Residue replacements in a minibinder against a DUF3168 domain-containing protein

The target is a DUF3168 domain-containing protein from Pseudoalteromonas, and the binder is a 66-residue minibinder.

Target sequence: MIELAIPSILSLVLDNVYHIKISEMNKDAALCWRIVTDKPNDVLSRYGQRVARVQISSVSSDPLQANSLSKELRYFLRNIRGAFNGVTINSISEKETIPDYSGDPDVHRKIIDFNFHYGEQP

Starting binder sequence: SRREEAARIIKAGKAELRAVNEVLSEKNVETYYDIQEQLVYAIQNGKGPEELRKILEKLRALRAAQ

Here is the predicted structure of the unmutated complex.
Amino acid sequence: MIELAIPSILSLVLDNVYHIKISEMNKDAALCWRIVTDKPNDVLSRYGQRVARVQISSVSSDPLQANSLSKELRYFLRNIRGAFNGVTINSISEKETIPDYSGDPDVHRKIIDFNFHYGEQP
Amino acid sequence: SRREEAARIIKAGKAELRAVNEVLSEKNVETYYDIQEQLVYAIQNGKGPEELRKILEKLRALRAAQ
Repeated sequence: MIELAIPSILSLVLDNVYHIKISEMNKDAALCWRIVTDKPNDVLSRYGQRVARVQISSVSSDPLQANSLSKELRYFLRNIRGAFNGVTINSISEKETIPDYSGDPDVHRKIIDFNFHYGEQP
Repeated sequence: SRREEAARIIKAGKAELRAVNEVLSEKNVETYYDIQEQLVYAIQNGKGPEELRKILEKLRALRAAQ
């Protein structure tokens, strides 16, 4: 399941990883992720290939740290390949940056959607 | 303790993996993917400090070869 692979991958960038909602901000920075869609690949679905659109937020009370973390995340995900918790990652591509409409002046978020191209083993 | 030592090596390994990624050359991409998989597998399966240290040494050697 792609939900097991995502935190394993993100933990290579930063230990402080949350699904959907950040429950505690006792560290300077966090990564937060959610799946927007998870669909069979239109061409390769018969071979068990899928594409998950994953929204990943780089979060900090320091805007420079949020920017730096976001840059590191983007750069690192380009070279993710192989098996994570029974999920084979074929590629990860950046799709778009999402504006932060939360309105919290003390929390800075850099929100980026990625496409995770993956297969699940039998 | 062994668990604390393993945690320190894992942190160092993750940092080294990221450092290699920043300067990764095409000739070393397959080696990088192999070592990335080794590190991830070792973390997921709770491997001890000895195995983790061997992986960290591979990452350091790869970084030096860039």

All structures and outcomes described here are computed: a model's own judgement of each predicted interface sets the ranking, and nothing has been measured at the bench.

Round 1 makes three replacements in the binder's first helix: R2E, N21S and E22M. Predicted affinity increases, and all three are carried forward. In the starting design, the side chain of binder N21 hydrogen-bonds to the backbone of target Y75 and to target N79, and it also packs against target F76 and N79. The serine keeps only the packing on F76. Binder E22 rests on target Y75 and hydrogen-bonds to it through its own backbone; M22 gives up that bond but lies against both K71 and Y75 of the target. Residue 2 has no steady target contact before or after. A plausible reason for the gain is that methionine, being nonpolar, suits the ring of Y75 better than a charged glutamate does, but the three changes arrive together and none can be credited alone.

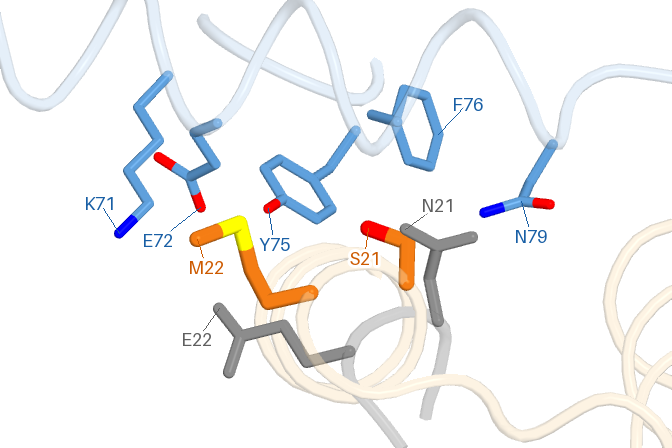
Close-up of N21S and E22M, with the old side chains in gray, the new ones in orange, and target residues K71, E72, Y75, F76 and N79 in blue. Each close-up shows one of several predicted models, with close polar atoms joined by dashes; the description keeps to bonds found in a majority of the models.

Round 2 tests a single replacement, K14H, in helix 1. It is predicted to be very harmful, and the best design so far keeps its lysine. Binder K14 does three things at once: its side chain hydrogen-bonds to the backbone of target S11, packs on target L12 and forms a salt bridge with target D15. With histidine, the model no longer places this residue confidently, so none of those contacts can be relied on. Histidine is shorter than lysine and mostly uncharged at neutral pH, which probably makes it a poor partner for the acidic D15.

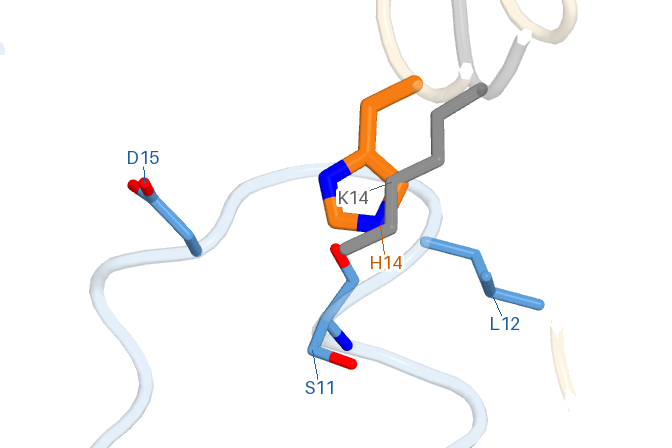
Close-up of K14H with target residues S11, L12 and D15.

Round 3 replaces the arginine one helical turn further along: R18L. The variant ranks far lower, and R18 stays. In the best design so far, the side chain of binder R18 hydrogen-bonds to the backbone of target L12, forms a salt bridge with target E72, and packs against V13, E72 and F76. The leucine still touches E72 and F76, but both polar contacts and the packing on V13 are gone. The likely cost is the lost positive charge, since a nonpolar side chain cannot pair with the acidic E72.

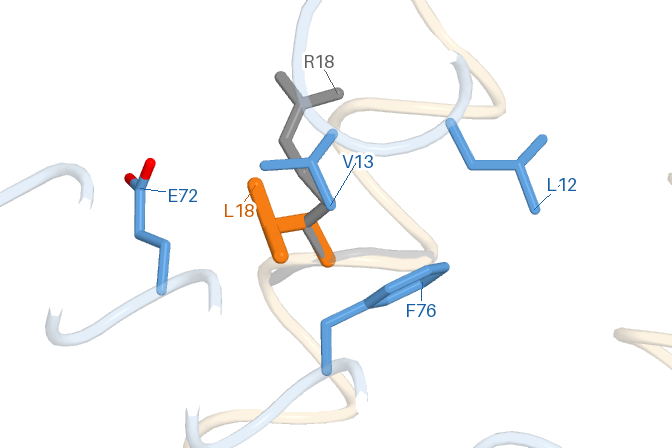
Close-up of R18L with target residues L12, V13, E72 and F76.

Round 4 combines R18S, S21M and L24E. The modelled interaction gets much weaker, and none of the three is kept. Beforehand, binder R18 makes the contacts just described, binder S21 packs on target F76, and binder L24, in the loop between the helices, packs on target N79. Afterwards the model has no trustworthy placement for any of these residues. Serine is too short and has no charge to replace the arginine's salt bridge, which probably contributes, but the shares of S21M and L24E cannot be separated from it.

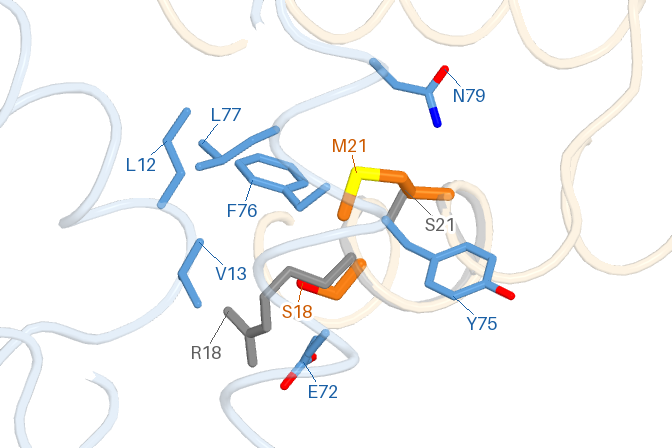
Close-up of R18S and S21M, laid onto the earlier design's pose, with target residues L12, V13, E72, Y75, F76, L77 and N79.

Round 5 changes one aromatic residue in helix 2: Y32H. Predicted affinity drops sharply, and the tyrosine remains. Binder Y32 packs against target N79; the histidine makes only a marginal contact with the same residue. The imidazole ring is smaller than the tyrosine's phenol, so it probably covers less of N79.

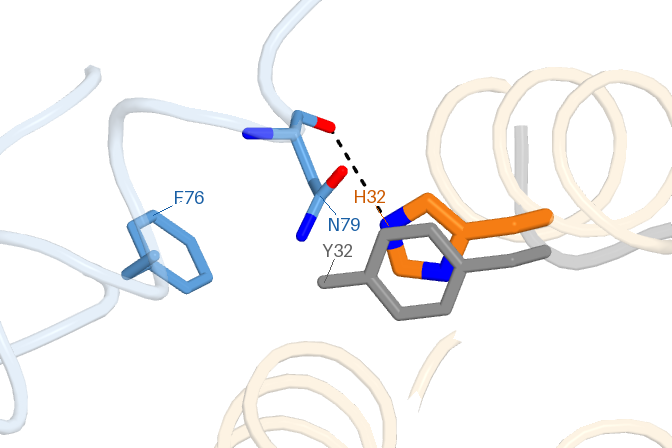
Close-up of Y32H with target residues F76 and N79.

Round 6 brings in S21N, L24M and Y32H together. This variant ranks lower than the best design so far and is set aside, although the fall is smaller than the one for Y32H alone. N21, the residue of the starting design, packs on target F76 and makes a hydrogen bond to target N79 through its backbone. M24 still packs on N79, as the leucine did, while H32 has no steady contact with the target. Elsewhere, the side chain of binder Y33 gains a hydrogen bond to the backbone of N79, whereas binder Q36 loses its hydrogen bond to that same backbone and its packing on target I80. The weakened contacts of helix 2 offer a reasonable explanation, with Y32H the likeliest source given the previous round, but the combination does not prove it.

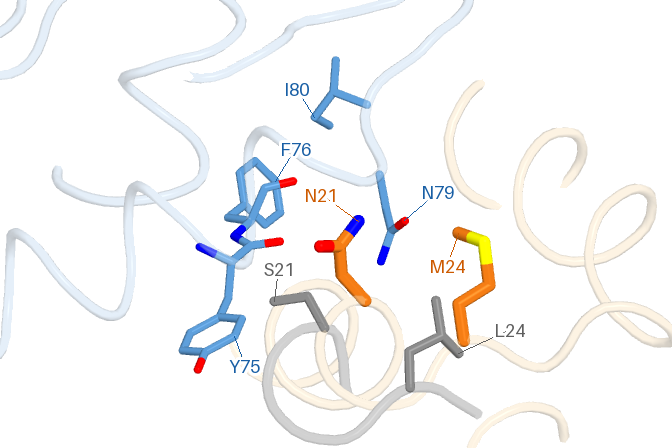
Close-up of S21N and L24M with target residues Y75, F76, N79 and I80.

Round 7 returns to the helix 1 arginine with R18M. It is predicted to be strongly harmful, so R18 is retained again. The comparison is instructive because M18 packs on V13, E72 and F76 of the target, just as the arginine does. What disappears is the hydrogen bond to the backbone of target L12 and the salt bridge with target E72. Matching the packing is evidently not enough in the model, and the inference from round 3, that the charged and polar contacts matter most here, becomes firmer.

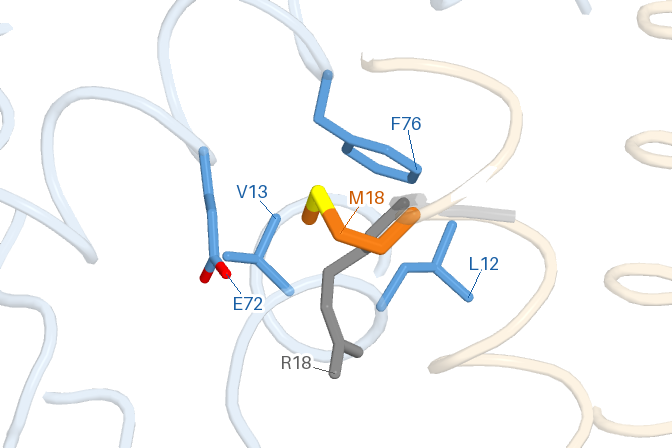
Close-up of R18M with target residues L12, V13, E72 and F76.

Round 8 alters three helix 2 positions: Y32T, Q36E and V40I. The modelled interaction weakens greatly, and the best design so far is unchanged. Binder Y32 packs on target N79. The side chain of binder Q36 hydrogen-bonds to the backbone of target N79 and R81 and packs on I80, and binder V40 packs on target F84. None of the new residues is placed with confidence. Threonine lacks the aromatic ring that covers N79, which may account for part of the loss; what Q36E and V40I do by themselves stays open.

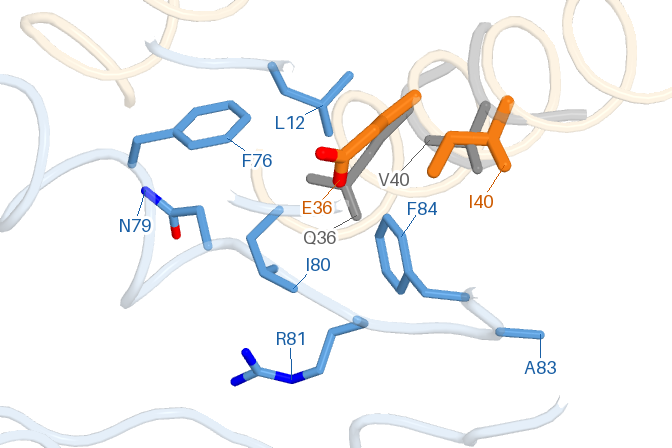
Close-up of Q36E and V40I, laid onto the earlier design's pose, with target residues L12, F76, N79, I80, R81, A83 and F84.

Round 9 makes the single replacement S21V in helix 1. The variant ranks far lower, and the serine stays. Counted locally, valine does more than serine: it packs on both F76 and N79 of the target, where serine packs on F76. However, binder Y32 loses its packing on N79. One inference is that the bulkier, nonpolar valine occupies N79 at the expense of the neighboring tyrosine, so that a gain at one position is paid for at another.

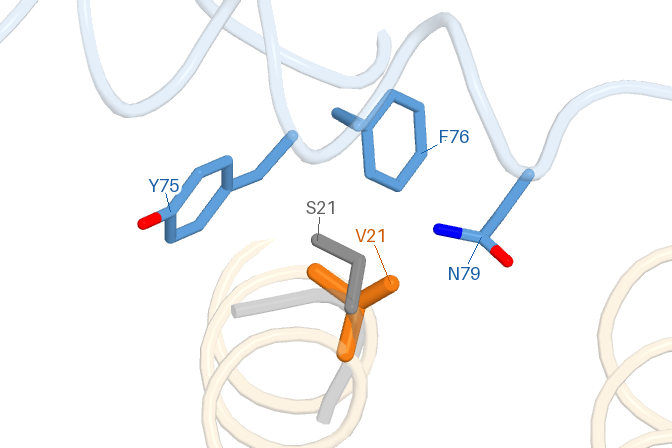
Close-up of S21V with target residues Y75, F76 and N79.

Round 10 places a large aromatic residue near the end of helix 2: I43W. It is predicted to be harmless but no improvement, and the isoleucine is kept. Binder I43 makes only slight contact with target L12, while W43 packs on both S8 and L12. The added contact brings no predicted benefit, and the contacts alone do not say why. This position seems to lie at the margin of the interface.

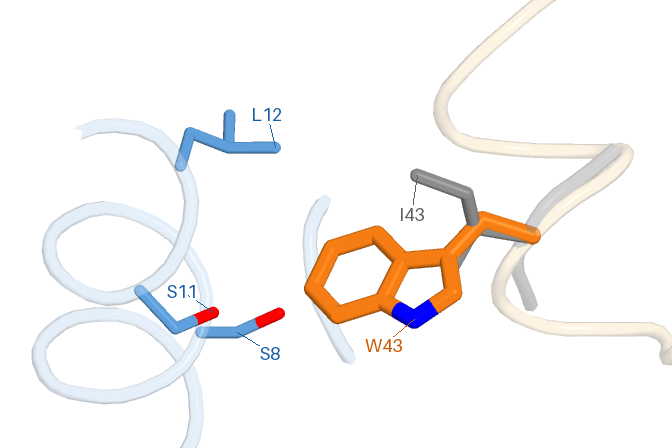
Close-up of I43W with target residues S8, S11 and L12.

Round 11 exchanges a charged residue in helix 2 for its neutral counterpart: E37Q. Predicted affinity increases, and Q37 joins the best design so far. Binder E37 has no steady contact with the target. Q37 packs on target G82 and A83, and its side chain hydrogen-bonds to the backbone of A83. Glutamine has nearly the same size and shape as glutamate, so the removal of the negative charge is the probable reason that this side chain now settles against the loop. Because the replacement is made alone, the gain belongs to it.

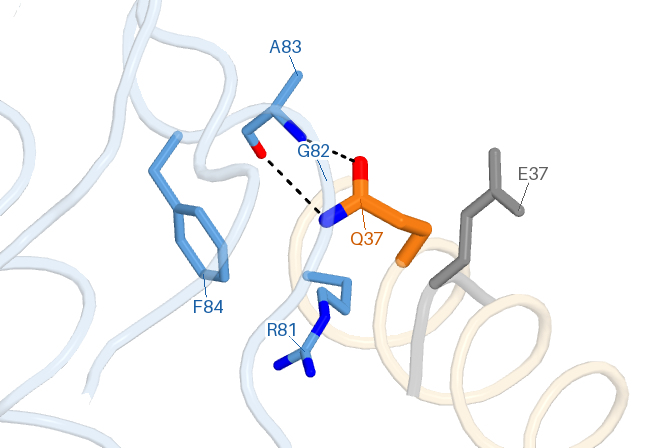
Close-up of E37Q with target residues R81, G82, A83 and F84.

Round 12 pairs two changes in helix 1 with a reversal in helix 2: G13A, A15E and Q37E. The variant ranks lower, and Q37 is retained. Neither residue 13 nor residue 15 of the binder has a steady target contact before or after. At position 37, the return of glutamate removes the packing on G82 and A83 and the hydrogen bond to the backbone of A83. Binder M22 picks up packing on target K71, which does not make up the difference. The loss fits the previous round, with the charged side chain again failing to engage the loop, though G13A and A15E could also contribute.

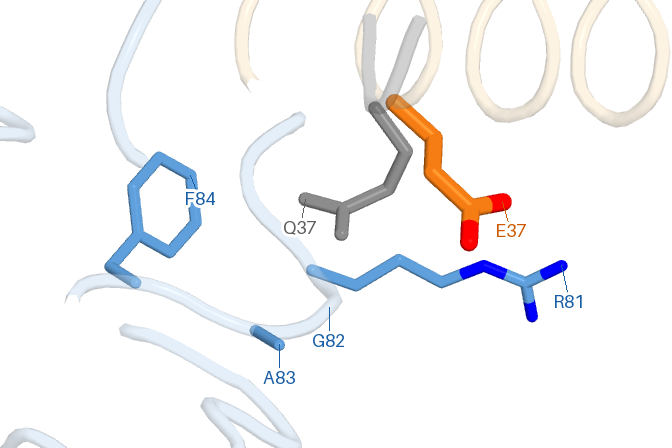
Close-up of Q37E with target residues R81, G82, A83 and F84.

Round 13 changes R18E, Y32L and Q36H together. It is predicted to be very harmful, and all three original residues remain. The binder's R18 contacts with L12, V13, E72 and F76, its Y32 packing on N79, and the Q36 contacts with N79, I80 and R81 can no longer be placed reliably. At position 18 the replacement reverses the charge, setting a negative side chain near the negative E72 of the target, where repulsion is expected. That is a likely contributor, but this round cannot divide the loss among the three.

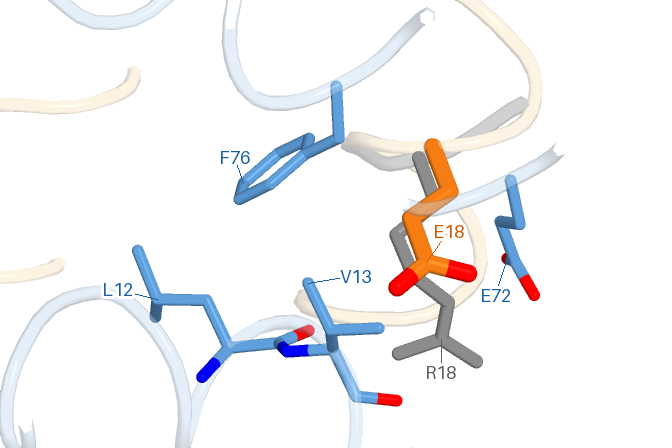
Close-up of R18E, laid onto the earlier design's pose, with target residues L12, V13, E72 and F76.

Round 14 combines S21A, V40I and I43F. Predicted affinity falls steeply, and nothing is carried forward. In the best design so far, binder S21 packs on target F76 and hydrogen-bonds to target N79 through its backbone, V40 packs on L12 and F84, and I43 makes slight contact with L12. The model loses a confident placement for all three replacements. Each change is modest in itself, and the contacts do not show which one is responsible.

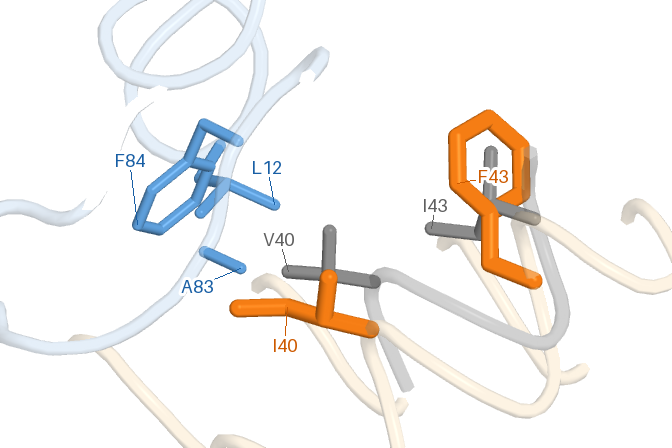
Close-up of V40I and I43F with target residues L12, A83 and F84.

Round 15 removes a single hydroxyl group: Y32F. Even so, the modelled interaction becomes far weaker, and Y32 is kept. The phenylalanine packs on target N79 just as the tyrosine does, so the listed contacts do not explain the result. The one chemical difference is the hydroxyl, which suggests that the polar end of the tyrosine matters in some way that these contacts do not capture.

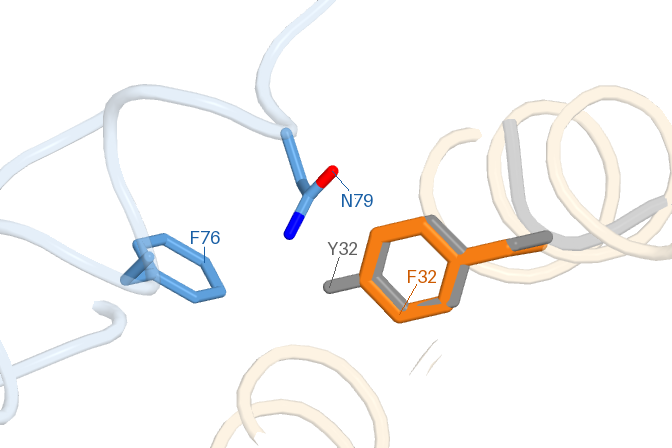
Close-up of Y32F with target residues F76 and N79.

Round 16 introduces L17I in helix 1 with Y33W and Q44W in helix 2. The variant ranks far lower and is dropped. Binder L17 packs on target F76, Y33 packs on N79 and R81, and the side chain of Q44 hydrogen-bonds to target N85. None of the replacements has a dependable position. Tryptophan is much bulkier than either residue it replaces, so crowding is a possible cause, but the round does not isolate any one change.

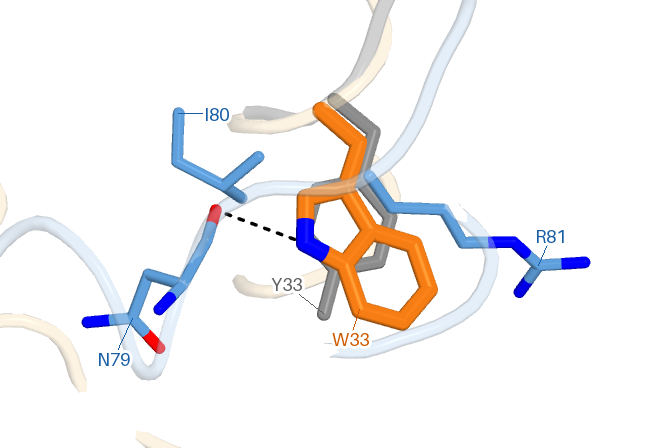
Close-up of Y33W with target residues N79, I80 and R81.

Round 17 puts a charged residue at the helix 1 serine: S21E. It is predicted to be severely harmful, and S21 stays. The serine's packing on target F76 and its backbone hydrogen bond to target N79 are both lost from any confident model. Glutamate is larger than serine and negatively charged, and a charge set against the aromatic F76 is probably unfavorable.

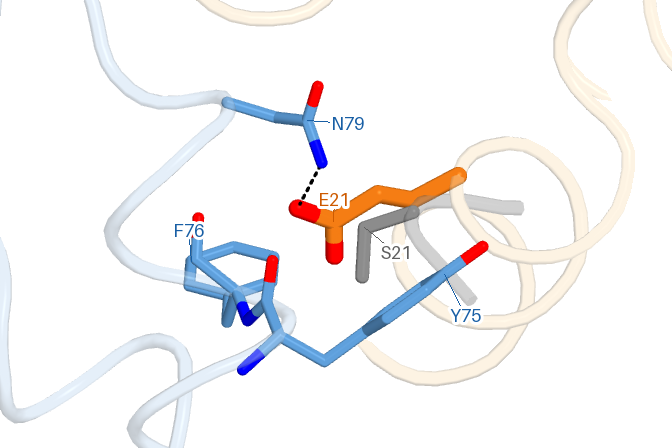
Close-up of S21E with target residues Y75, F76 and N79.

Round 18 makes the replacement Q44E near the end of helix 2. The variant ranks higher, and E44 is carried forward. Binder Q44 hydrogen-bonds to the side chain of target N85. E44 instead hydrogen-bonds through its side chain to the backbone of N85 and also packs on that residue. The two side chains are close in size, so the added negative charge, which can strengthen a hydrogen bond, is the likeliest source of the gain.

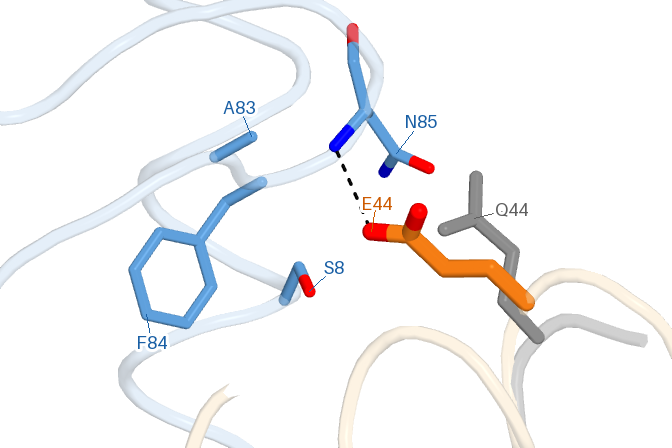
Close-up of Q44E with target residues S8, A83, F84 and N85.

The variant from round 18 is the best design overall. It carries R2E, N21S, E22M, E37Q and Q44E, its interface is modelled with confidence, and it ranks far above the starting design.

Final binder sequence: SEREEAARIIKAGKAELRAVSMVLSEKNVETYYDIQQQLVYAIENGKGPEELRKILEKLRALRAAQ

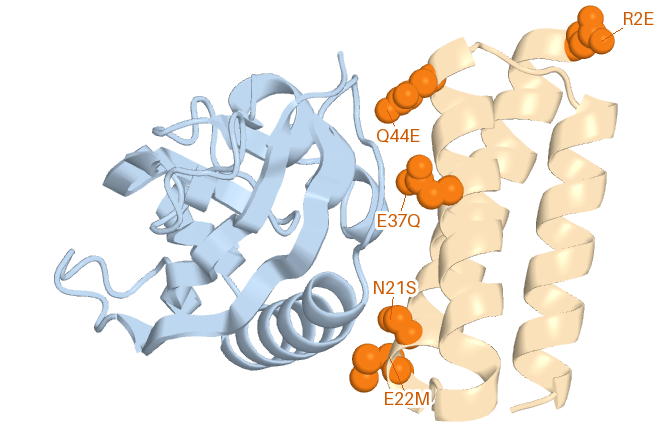
The whole final complex, with the target in pale blue, the binder in pale orange, and the side chains that differ from the starting design as orange spheres.

Taken together, the predictions favor a binder that presents two helices to this target, each with its own chemistry. On helix 1, position 18 calls for arginine: leucine and methionine each fail alone, even though methionine keeps the packing, and serine and glutamate fail in combinations. A long, positively charged side chain that reaches both target E72 and the backbone of L12 is what the model rewards. Position 14 likewise favors lysine, next to target D15 and S11, although histidine is the only alternative tried. Position 21 favors a small polar residue beside F76 and N79. Valine and glutamate are each strongly harmful there alone, while methionine, alanine and asparagine appear only in losing combinations, so their own effects are less certain. Methionine at position 22 belongs to a favorable set, but its separate value is unproven.

On helix 2, position 32 favors tyrosine against target N79. Histidine and phenylalanine both fail alone, so neither an aromatic ring nor packing on N79 is sufficient; threonine and leucine fail only alongside other changes. Position 37 favors neutral glutamine over glutamate, facing G82 and A83, whereas position 44 favors glutamate over glutamine, facing N85. The same pair of residues thus gives opposite preferences two turns apart, and charge has to be chosen site by site. Position 43 tolerates tryptophan without benefit, which makes it a poor place to seek gains.

Binder residues L17, L24, Y33, Q36 and V40 also line the interface, but they change only in combinations, so keeping them is prudent rather than demonstrated. The predictions advise against trading the charged residues at 14 and 18 for neutral ones, against bulk or charge at 21, and against judging a replacement by its local contacts alone: S21V and I43W both add packing, and neither improves the design.